# Side-chain swaps in a nanobody against an Inovirus Gp2 family protein

Target, an Inovirus Gp2 family protein from Yersiniaceae (possibly a single domain): MERLNEKLTDAQLIHRELQSAIDHYPRLAAFRFSLRQPDVDALRLPEETVVQFIHALQQMTHRYIEIRQSEGKAAPPTMLRVLWGMGTSRDIQVILMLNLSTFCCRQQQEGAETVLALIRQAWTATCRDTSFTTEPQVFFPSEPCVLACRTIPAKLTAQHEVLRNIARQLPAPVAFYRSNV

Starting nanobody: QVQLQESGGGLVQPGGSLRLSCAASGFTSSLKVMGWFRQAPGKEREFVAASLRRPSITNYADSVKGRFTISTDNAKNTVYLQMNSLNSGDTAVYYCAASRRFILGTYDPDDFDYWGQGTQVTVSS

Structure prediction before any mutation:
């Protein structure tokens, strides 16, 4: 029986979303990064900015998939899953989860680099209509990509725990996005 | 505390129309998303439509696109579901749902903090 009116905490929501992503993608990749808005007079709400970023990223991902399909390469559907939070700073903390297999390369690092490039491009596109001189910035930690691969069961528990620890650092309240496939 | 009250359900012939209403009361300024789910006997509760309040973005289940329209009256804290071209597959209890959390894209029941009591919609041949 489904429990009506029960409120999920951020921790419960994060756990559910991570487990759902791991269940959905045999080779899940999670990317941690921060989006810095151009400083001044941005009249846009943070939520509106994130919507534009996700839209741009979806379009770029779709275009990448189309190119791969036109070349006869495997490009399975990819649902973007995004968690984000914004504390008291102008930085938006983001975790993007997706199927690394869609960005398939001989080495998983090449697939990850492709995703990092798309993130930068999407943020640049999101910010390009400002009149400010400050360049839009994306900040990646030294280890921006975390894997959770059901295809390597021996590593999955440890990978899941690393991902949970990273996601729990998101500033409250945590927001999220799931795209259609 | 938020309370949701649905109205507008009933019996309708195939091809007919109904308009559901859901009025929110209490601490409604915290609400980010309002929407509708439905549950037919013996089935899981399924997403129908939702509206993000700011920015205003709507999303629909594929099974209802083009036939159903979600809309809002912010002054009354009310969300509506206009249901057109109804068929027997639309027979269900319809639940209004609301969330204080910013959610974009697809939705499931666990995303929502508050639920109404439900209103029955029956499409009979």
């Amino acid at each position: 029986m489904e429990r009506l009116n029960e409120k999920l905490t951020d921790a419960q929501l994060i756990h559910r979303e991570l487990q759902s992503a791991i269940d959905h993608y045999p080779r899940l990749a999670a990317f941690r990064f921060s989006l810095r808005q151009p400083d001044v007079d941005a009249l846009r709400l943070p939520e509106e900015t994130v919507v534009q970023f996700i839209h741009a990223l979806q379009q770029m991902t779709h275009r990448y998939i189309e190119i791969r399909q036109s070349e006869g390469k495997a490009a399975p559907p990819t649902m973007l899953r995004v968690l984000w939070g914004m504390g008291t700073s102008r930085d938006i903390q983001v975790i993007l989860m997706l199927n690394l297999s869609t960005f398939c390369c001989r080495q998983q690092q090449e697939g990850a680099e492709t995703v990092l490039a798309l993130i930068r491009q999407a943020w640049t596109a999101t910010c390009r209509d400002t009149s400010f001189t400050t360049e839009p910035q994306v900040f990646f930690p030294s280890e921006p990509c975390v894997l959770a691969c059901r295809t390597i069961p021996a590593k999955l528990t440890a990978q899941h725990e690393v991902l949970r620890n990273i996601a729990r650092q998101l500033p409250a309240p945590v927001a999220f996005y799931r795209s259609n496939v | 505390q938020v309370q949701l009250q649905e109205s507008g359900g009933g019996l309708v012939q195939p091809g007919g129309s109904l308009r559901l209403s859901c009025a929110a009361s209490g601490f409604t300024s915290s609400l980010k998303v309002m929407g509708w789910f439905r549950q037919a006997p013996g089935k899981e509760r399924e997403f129908v439509a939702a509206s993000l309040r700011r920015p205003s973005i709507t999303n629909y289940a594929d099974s209802v696109k083009g036939r159903f329209t979600i809309s809002t009256d912010n002054a009354k804290n009310t969300v509506y579901l206009q249901m057109n071209s109804l068929n027997s597959g639309d027979t269900a209890v319809y639940y209004c749902a609301a969330s204080r959390r910013f959610i974009l894209g697809t939705y499931d029941p666990d995303d929502f903090d508050y639920w109404g009591q439900g209103t029955q919609v029956t499409v009979s041949s």

The site combined a target strand, Val174 to Arg178, with neighbouring helices and loops. The binder's CDR3 loop paired with that strand, while CDR2 lay near target Leu45, Glu48 and Val51. Numbering is sequential along each chain rather than by an antibody convention.

All structures and outcomes here were computed, and no affinity was measured. Each mutant carried swaps in the binder and was compared with the template, the best design up to that point.

## Glycine 105 to asparagine, aspartate 111 to glutamate

When these swaps were introduced, predicted binding weakened greatly. Gly105 had grazed target Tyr177 and Arg178, and Asp111 had formed salt bridges with target Arg16 and Arg178. The mutant could not be placed reliably, leaving the cause unresolved.

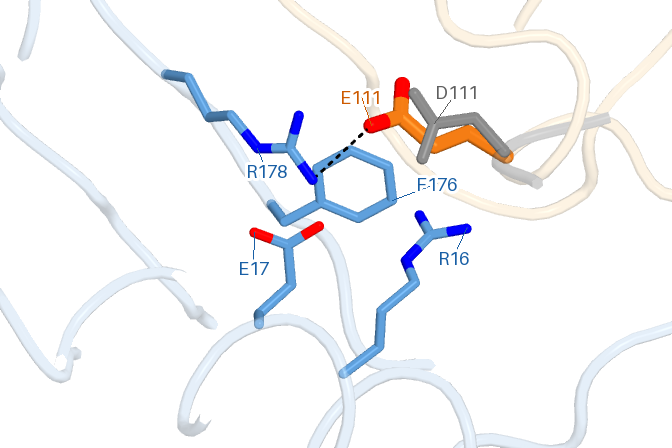
Aspartate 111 to glutamate near target Arg16, Glu17, Phe176 and Arg178, with the old side chain gray, the new one orange and target residues blue. Here and below, any dashes link polar atoms that lie close in one sampled model; only those that persist from model to model count as bonds in the text.

## Proline 55 to lysine

This swap severely weakened the modelled interaction. In CDR2, Pro55 had rested against target Glu48 and Val51. No dependable binding geometry emerged for lysine; losing the rigid ring may have outweighed any attraction to nearby glutamates.

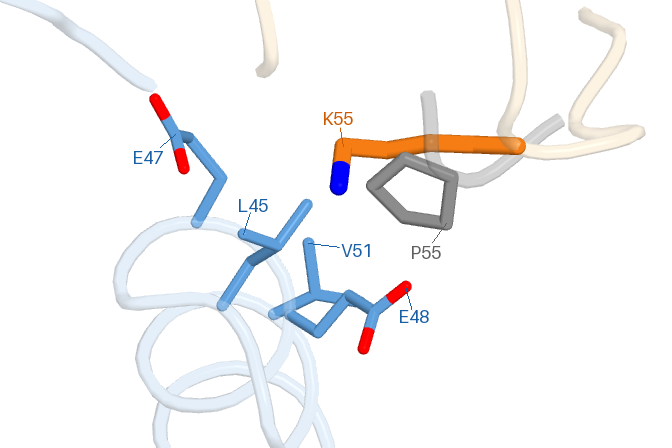
Proline 55 to lysine, laid onto the template's pose, near target Leu45, Glu47, Glu48 and Val51.

## Arginine 54 to methionine

After this swap, the binder was expected to bind more loosely. Arg54 had packed against target Leu45. Methionine might suit a leucine neighbour, but the mutant's placement was too uncertain to explain the result.

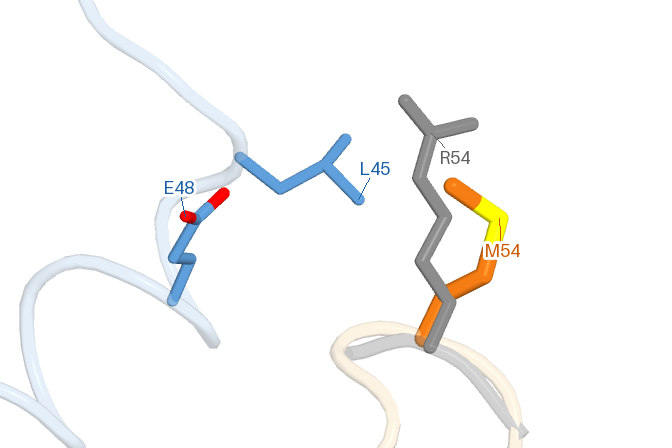
Arginine 54 to methionine near target Leu45 and Glu48.

## Arginine 54 to lysine

With lysine here, the binder ended up with poorer predicted binding. Lys54 gave up the packing on target Leu45 and only brushed Glu47, so positive charge alone appeared insufficient. The starting design remained the template.

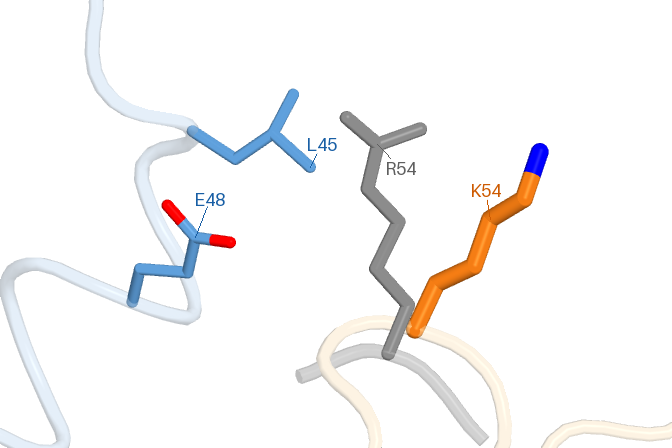
Arginine 54 to lysine near target Leu45 and Glu48.

## Phenylalanine 102 to methionine

When methionine was introduced at this CDR3 position, predicted binding improved. Met102 kept phenylalanine's backbone hydrogen bond with target Phe176 and its packing on Glu47 and Trp84, though not on Val51 or Ala175. Binder Arg100 and Arg101 gained hydrogen bonds to the backbone of target Leu8 and Thr9, respectively. A flexible side chain may have let the loop settle better. This mutant became the template.

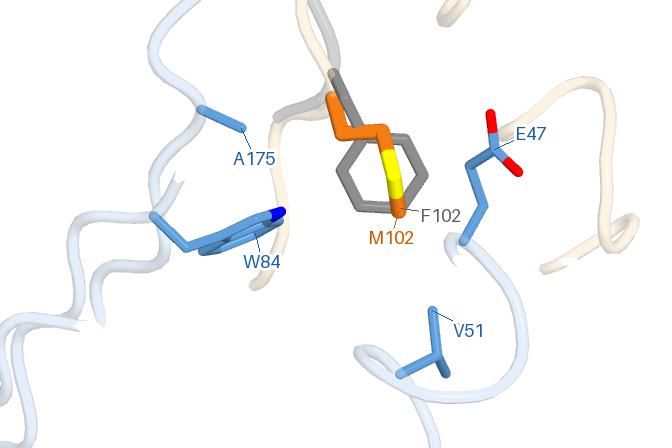
Phenylalanine 102 to methionine near target Glu47, Val51, Trp84 and Ala175.

## Arginine 54 to tyrosine, aspartate 108 to glutamate

This pair strengthened the modelled interaction and was carried forward. Tyr54 left target Leu45 and only skimmed Glu47, while Glu108, like Asp108 in the template, scarcely reached target Arg178. Binder Arg101 gained packing on target Val174 and Phe176 but lost its bond to Thr9. The contacts did not clearly explain the gain, and neither swap could be credited alone.

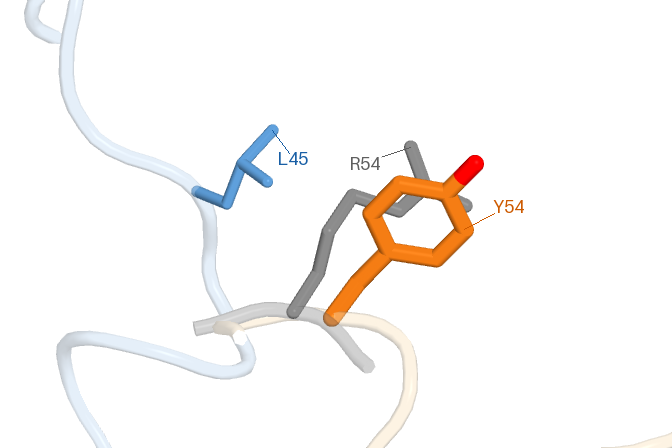
Arginine 54 to tyrosine beside target Leu45.

## Aspartate 111 to serine, tyrosine 114 to arginine

After these swaps, the binder was expected to hold more loosely, and the template was kept. Ser111 offered a hydrogen bond to target Arg16 in place of the salt bridges with Arg16 and Arg178. Position 114 lost its faint contact with target Lys7. Binder Glu108 formed a salt bridge with target Arg178, which apparently did not compensate.

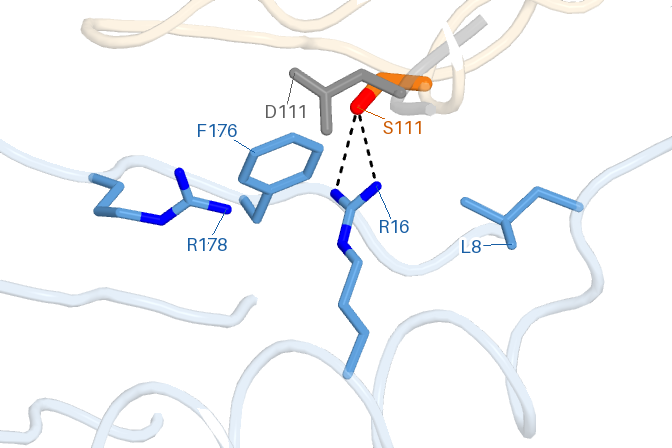
Aspartate 111 to serine near target Leu8, Arg16, Phe176 and Arg178.

## Isoleucine 57 to tyrosine

With this CDR2 swap, the binder ended up with better predicted binding. Tyr57 packed on target Val51 as isoleucine had, while binder Tyr54 now packed on target Leu45 and hydrogen-bonded to Glu48. The benefit may therefore have come from better seating of the loop. This mutant became the template.

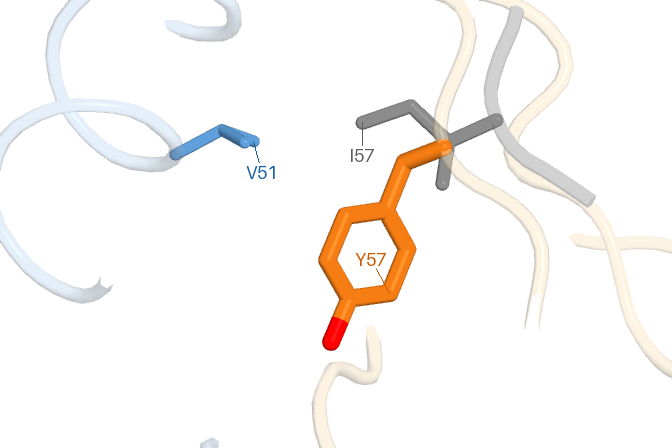
Isoleucine 57 to tyrosine beside target Val51.

## Arginine 101 to methionine

When this swap was introduced, predicted binding fell sharply. Arg101 in CDR3 had formed a salt bridge with target Asp10, hydrogen-bonded to the backbone of Leu8 and Val174, and packed on Leu13, Val174 and Phe176. Met101 retained only the Leu13 contact, and the binder shifted. Arginine's charged, hydrogen-donating tip probably served as an anchor.

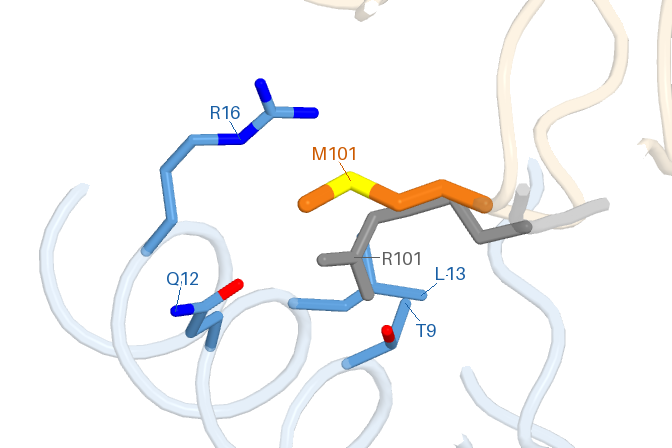
Arginine 101 to methionine, with the old binder laid onto the new pose, near target Thr9, Gln12, Leu13 and Arg16.

## Tyrosine 57 to leucine, aspartate 113 to glutamate

Together, these swaps weakened the modelled interaction. Leu57 hardly reached target Val51, and binder Tyr54 lost its bond to target Glu48. The longer Glu113 lay against target Lys7 instead of hydrogen-bonding to the Leu8 backbone. Either swap could have been responsible.

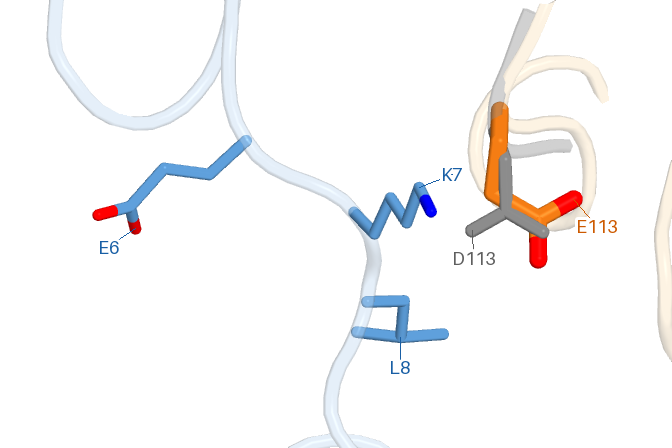
Aspartate 113 to glutamate near target Glu6, Lys7 and Leu8.

## Leucine 104 to proline, glycine 105 to aspartate

After these swaps, the binder was expected to bind far more loosely, and it had no trustworthy placement. Leu104 had packed on target Val51, Trp84 and Tyr177 and paired its backbone with Phe176 and Arg178. Proline lacks an amide hydrogen and could have disrupted that pairing, although replacing the small, flexible glycine may also have mattered.

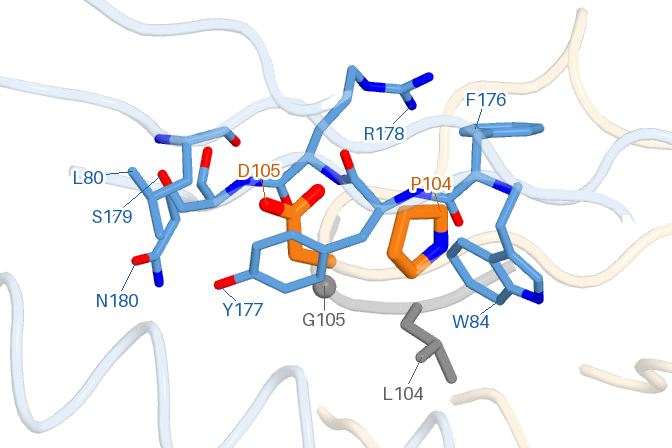
Leucine 104 to proline and glycine 105 to aspartate, laid onto the template's pose, near target Trp84 and Phe176 to Asn180.

## Leucine 104 to phenylalanine

With phenylalanine here, the binder ended up with poorer predicted binding. Phe104 kept the backbone pairing but exchanged contact with target Trp84 for Ile54. Binder Tyr57 and Arg101 also lost packing, suggesting that the bulkier ring disturbed the surrounding fit.

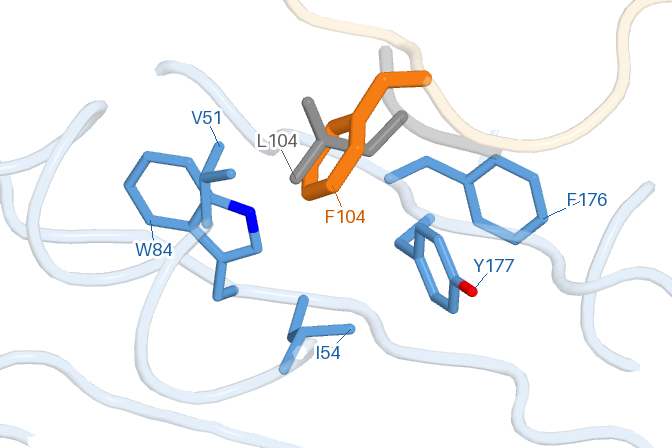
Leucine 104 to phenylalanine near target Val51, Ile54, Trp84, Phe176 and Tyr177.

## Tyrosine 54 to phenylalanine, aspartate 111 to asparagine

When these swaps were introduced, predicted binding weakened greatly. Lacking a hydroxyl, Phe54 lost the hydrogen bond to target Glu48 and only grazed Leu45 and Glu47. Neutral Asn111 still packed on target Phe176 but lost the salt bridges with Arg16 and Arg178. Both losses plausibly contributed.

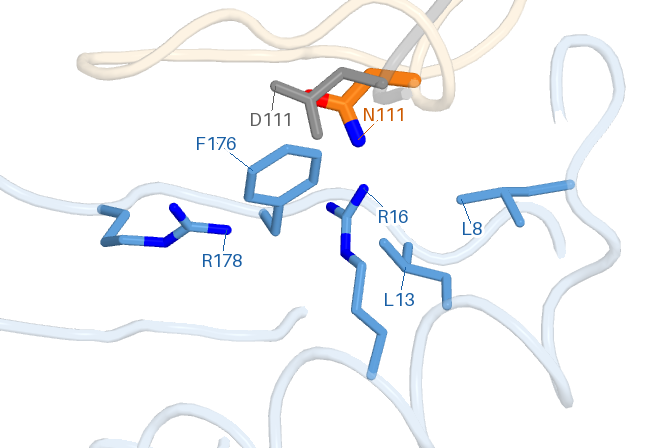
Aspartate 111 to asparagine near target Leu8, Leu13, Arg16, Phe176 and Arg178.

## Tyrosine 57 to phenylalanine, threonine 106 to serine

This pair weakened the modelled interaction. Ser106 preserved threonine's hydrogen bonds with target Arg178 and its packing on Asn180. Phe57, however, no longer held against target Val51, and binder Tyr54 lost its bond to target Glu48. This pointed toward position 57, although that swap was not tested alone.

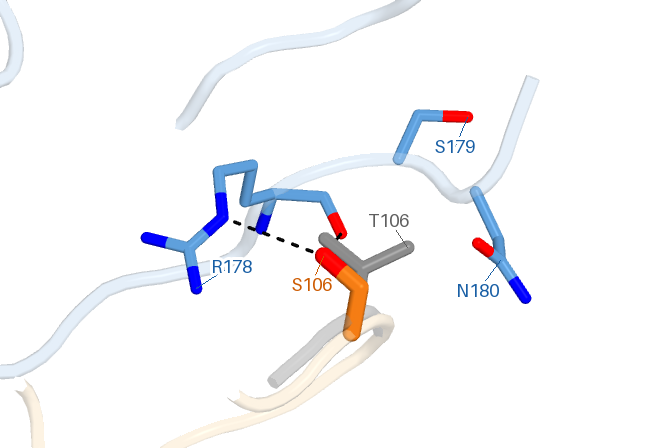
Threonine 106 to serine near target Arg178, Ser179 and Asn180.

## Leucine 104 to glutamine

After this swap, the binder was expected to bind far more loosely, and the template was again kept. Gln104 retained the backbone pairing and packed on target Val51 and Tyr177, but lost Trp84. A polar amide was probably ill-suited to this hydrophobic patch.

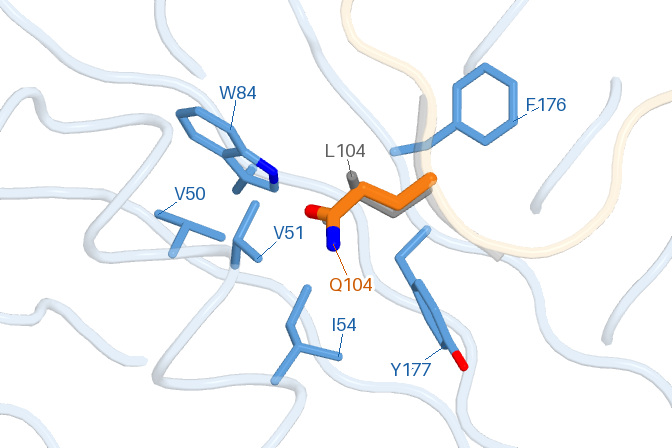
Leucine 104 to glutamine near target Val50, Val51, Ile54, Trp84, Phe176 and Tyr177.

## The final design and the target's preferences

The best design carried Tyr54, Tyr57, Met102 and Glu108. Its interface was confidently modelled, and its predicted binding was far better than that of the starting nanobody.

Final sequence: QVQLQESGGGLVQPGGSLRLSCAASGFTSSLKVMGWFRQAPGKEREFVAASLRYPSYTNYADSVKGRFTISTDNAKNTVYLQMNSLNSGDTAVYYCAASRRMILGTYEPDDFDYWGQGTQVTVSS

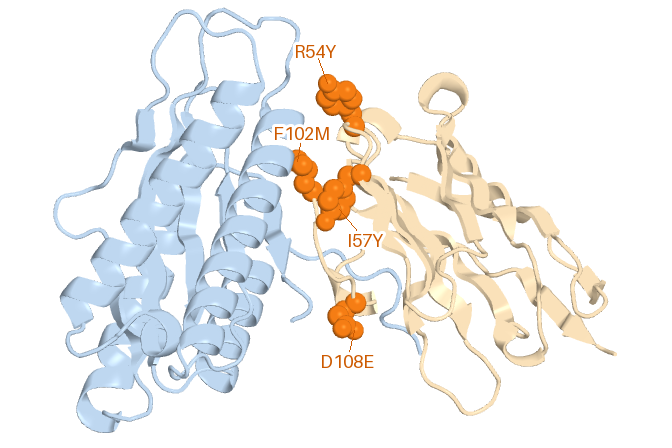
The final complex, with the target pale blue, the binder pale orange and side chains that differ from the start as orange spheres.

The predictions favored a CDR3 whose backbone paired with target Phe176 and Arg178 through positions 102, 104 and 106. Methionine was preferred to phenylalanine at 102, and leucine fitted 104 better than a bulkier or polar residue. Arginine at 101 suited target Asp10 and the nearby backbone. Aspartate at 111 complemented target Arg16 and Arg178, although its replacements were only tested alongside other swaps.

In CDR2, the predictions favored proline at 55 and tyrosines at 54 and 57, covering target Leu45 to Val51, with Tyr54 hydrogen-bonded to Glu48. They argued against removing the charge at 101, altering Leu104 or putting lysine at 55. Paired swaps also suggested caution in replacing Gly105, Asp111 or either CDR2 tyrosine.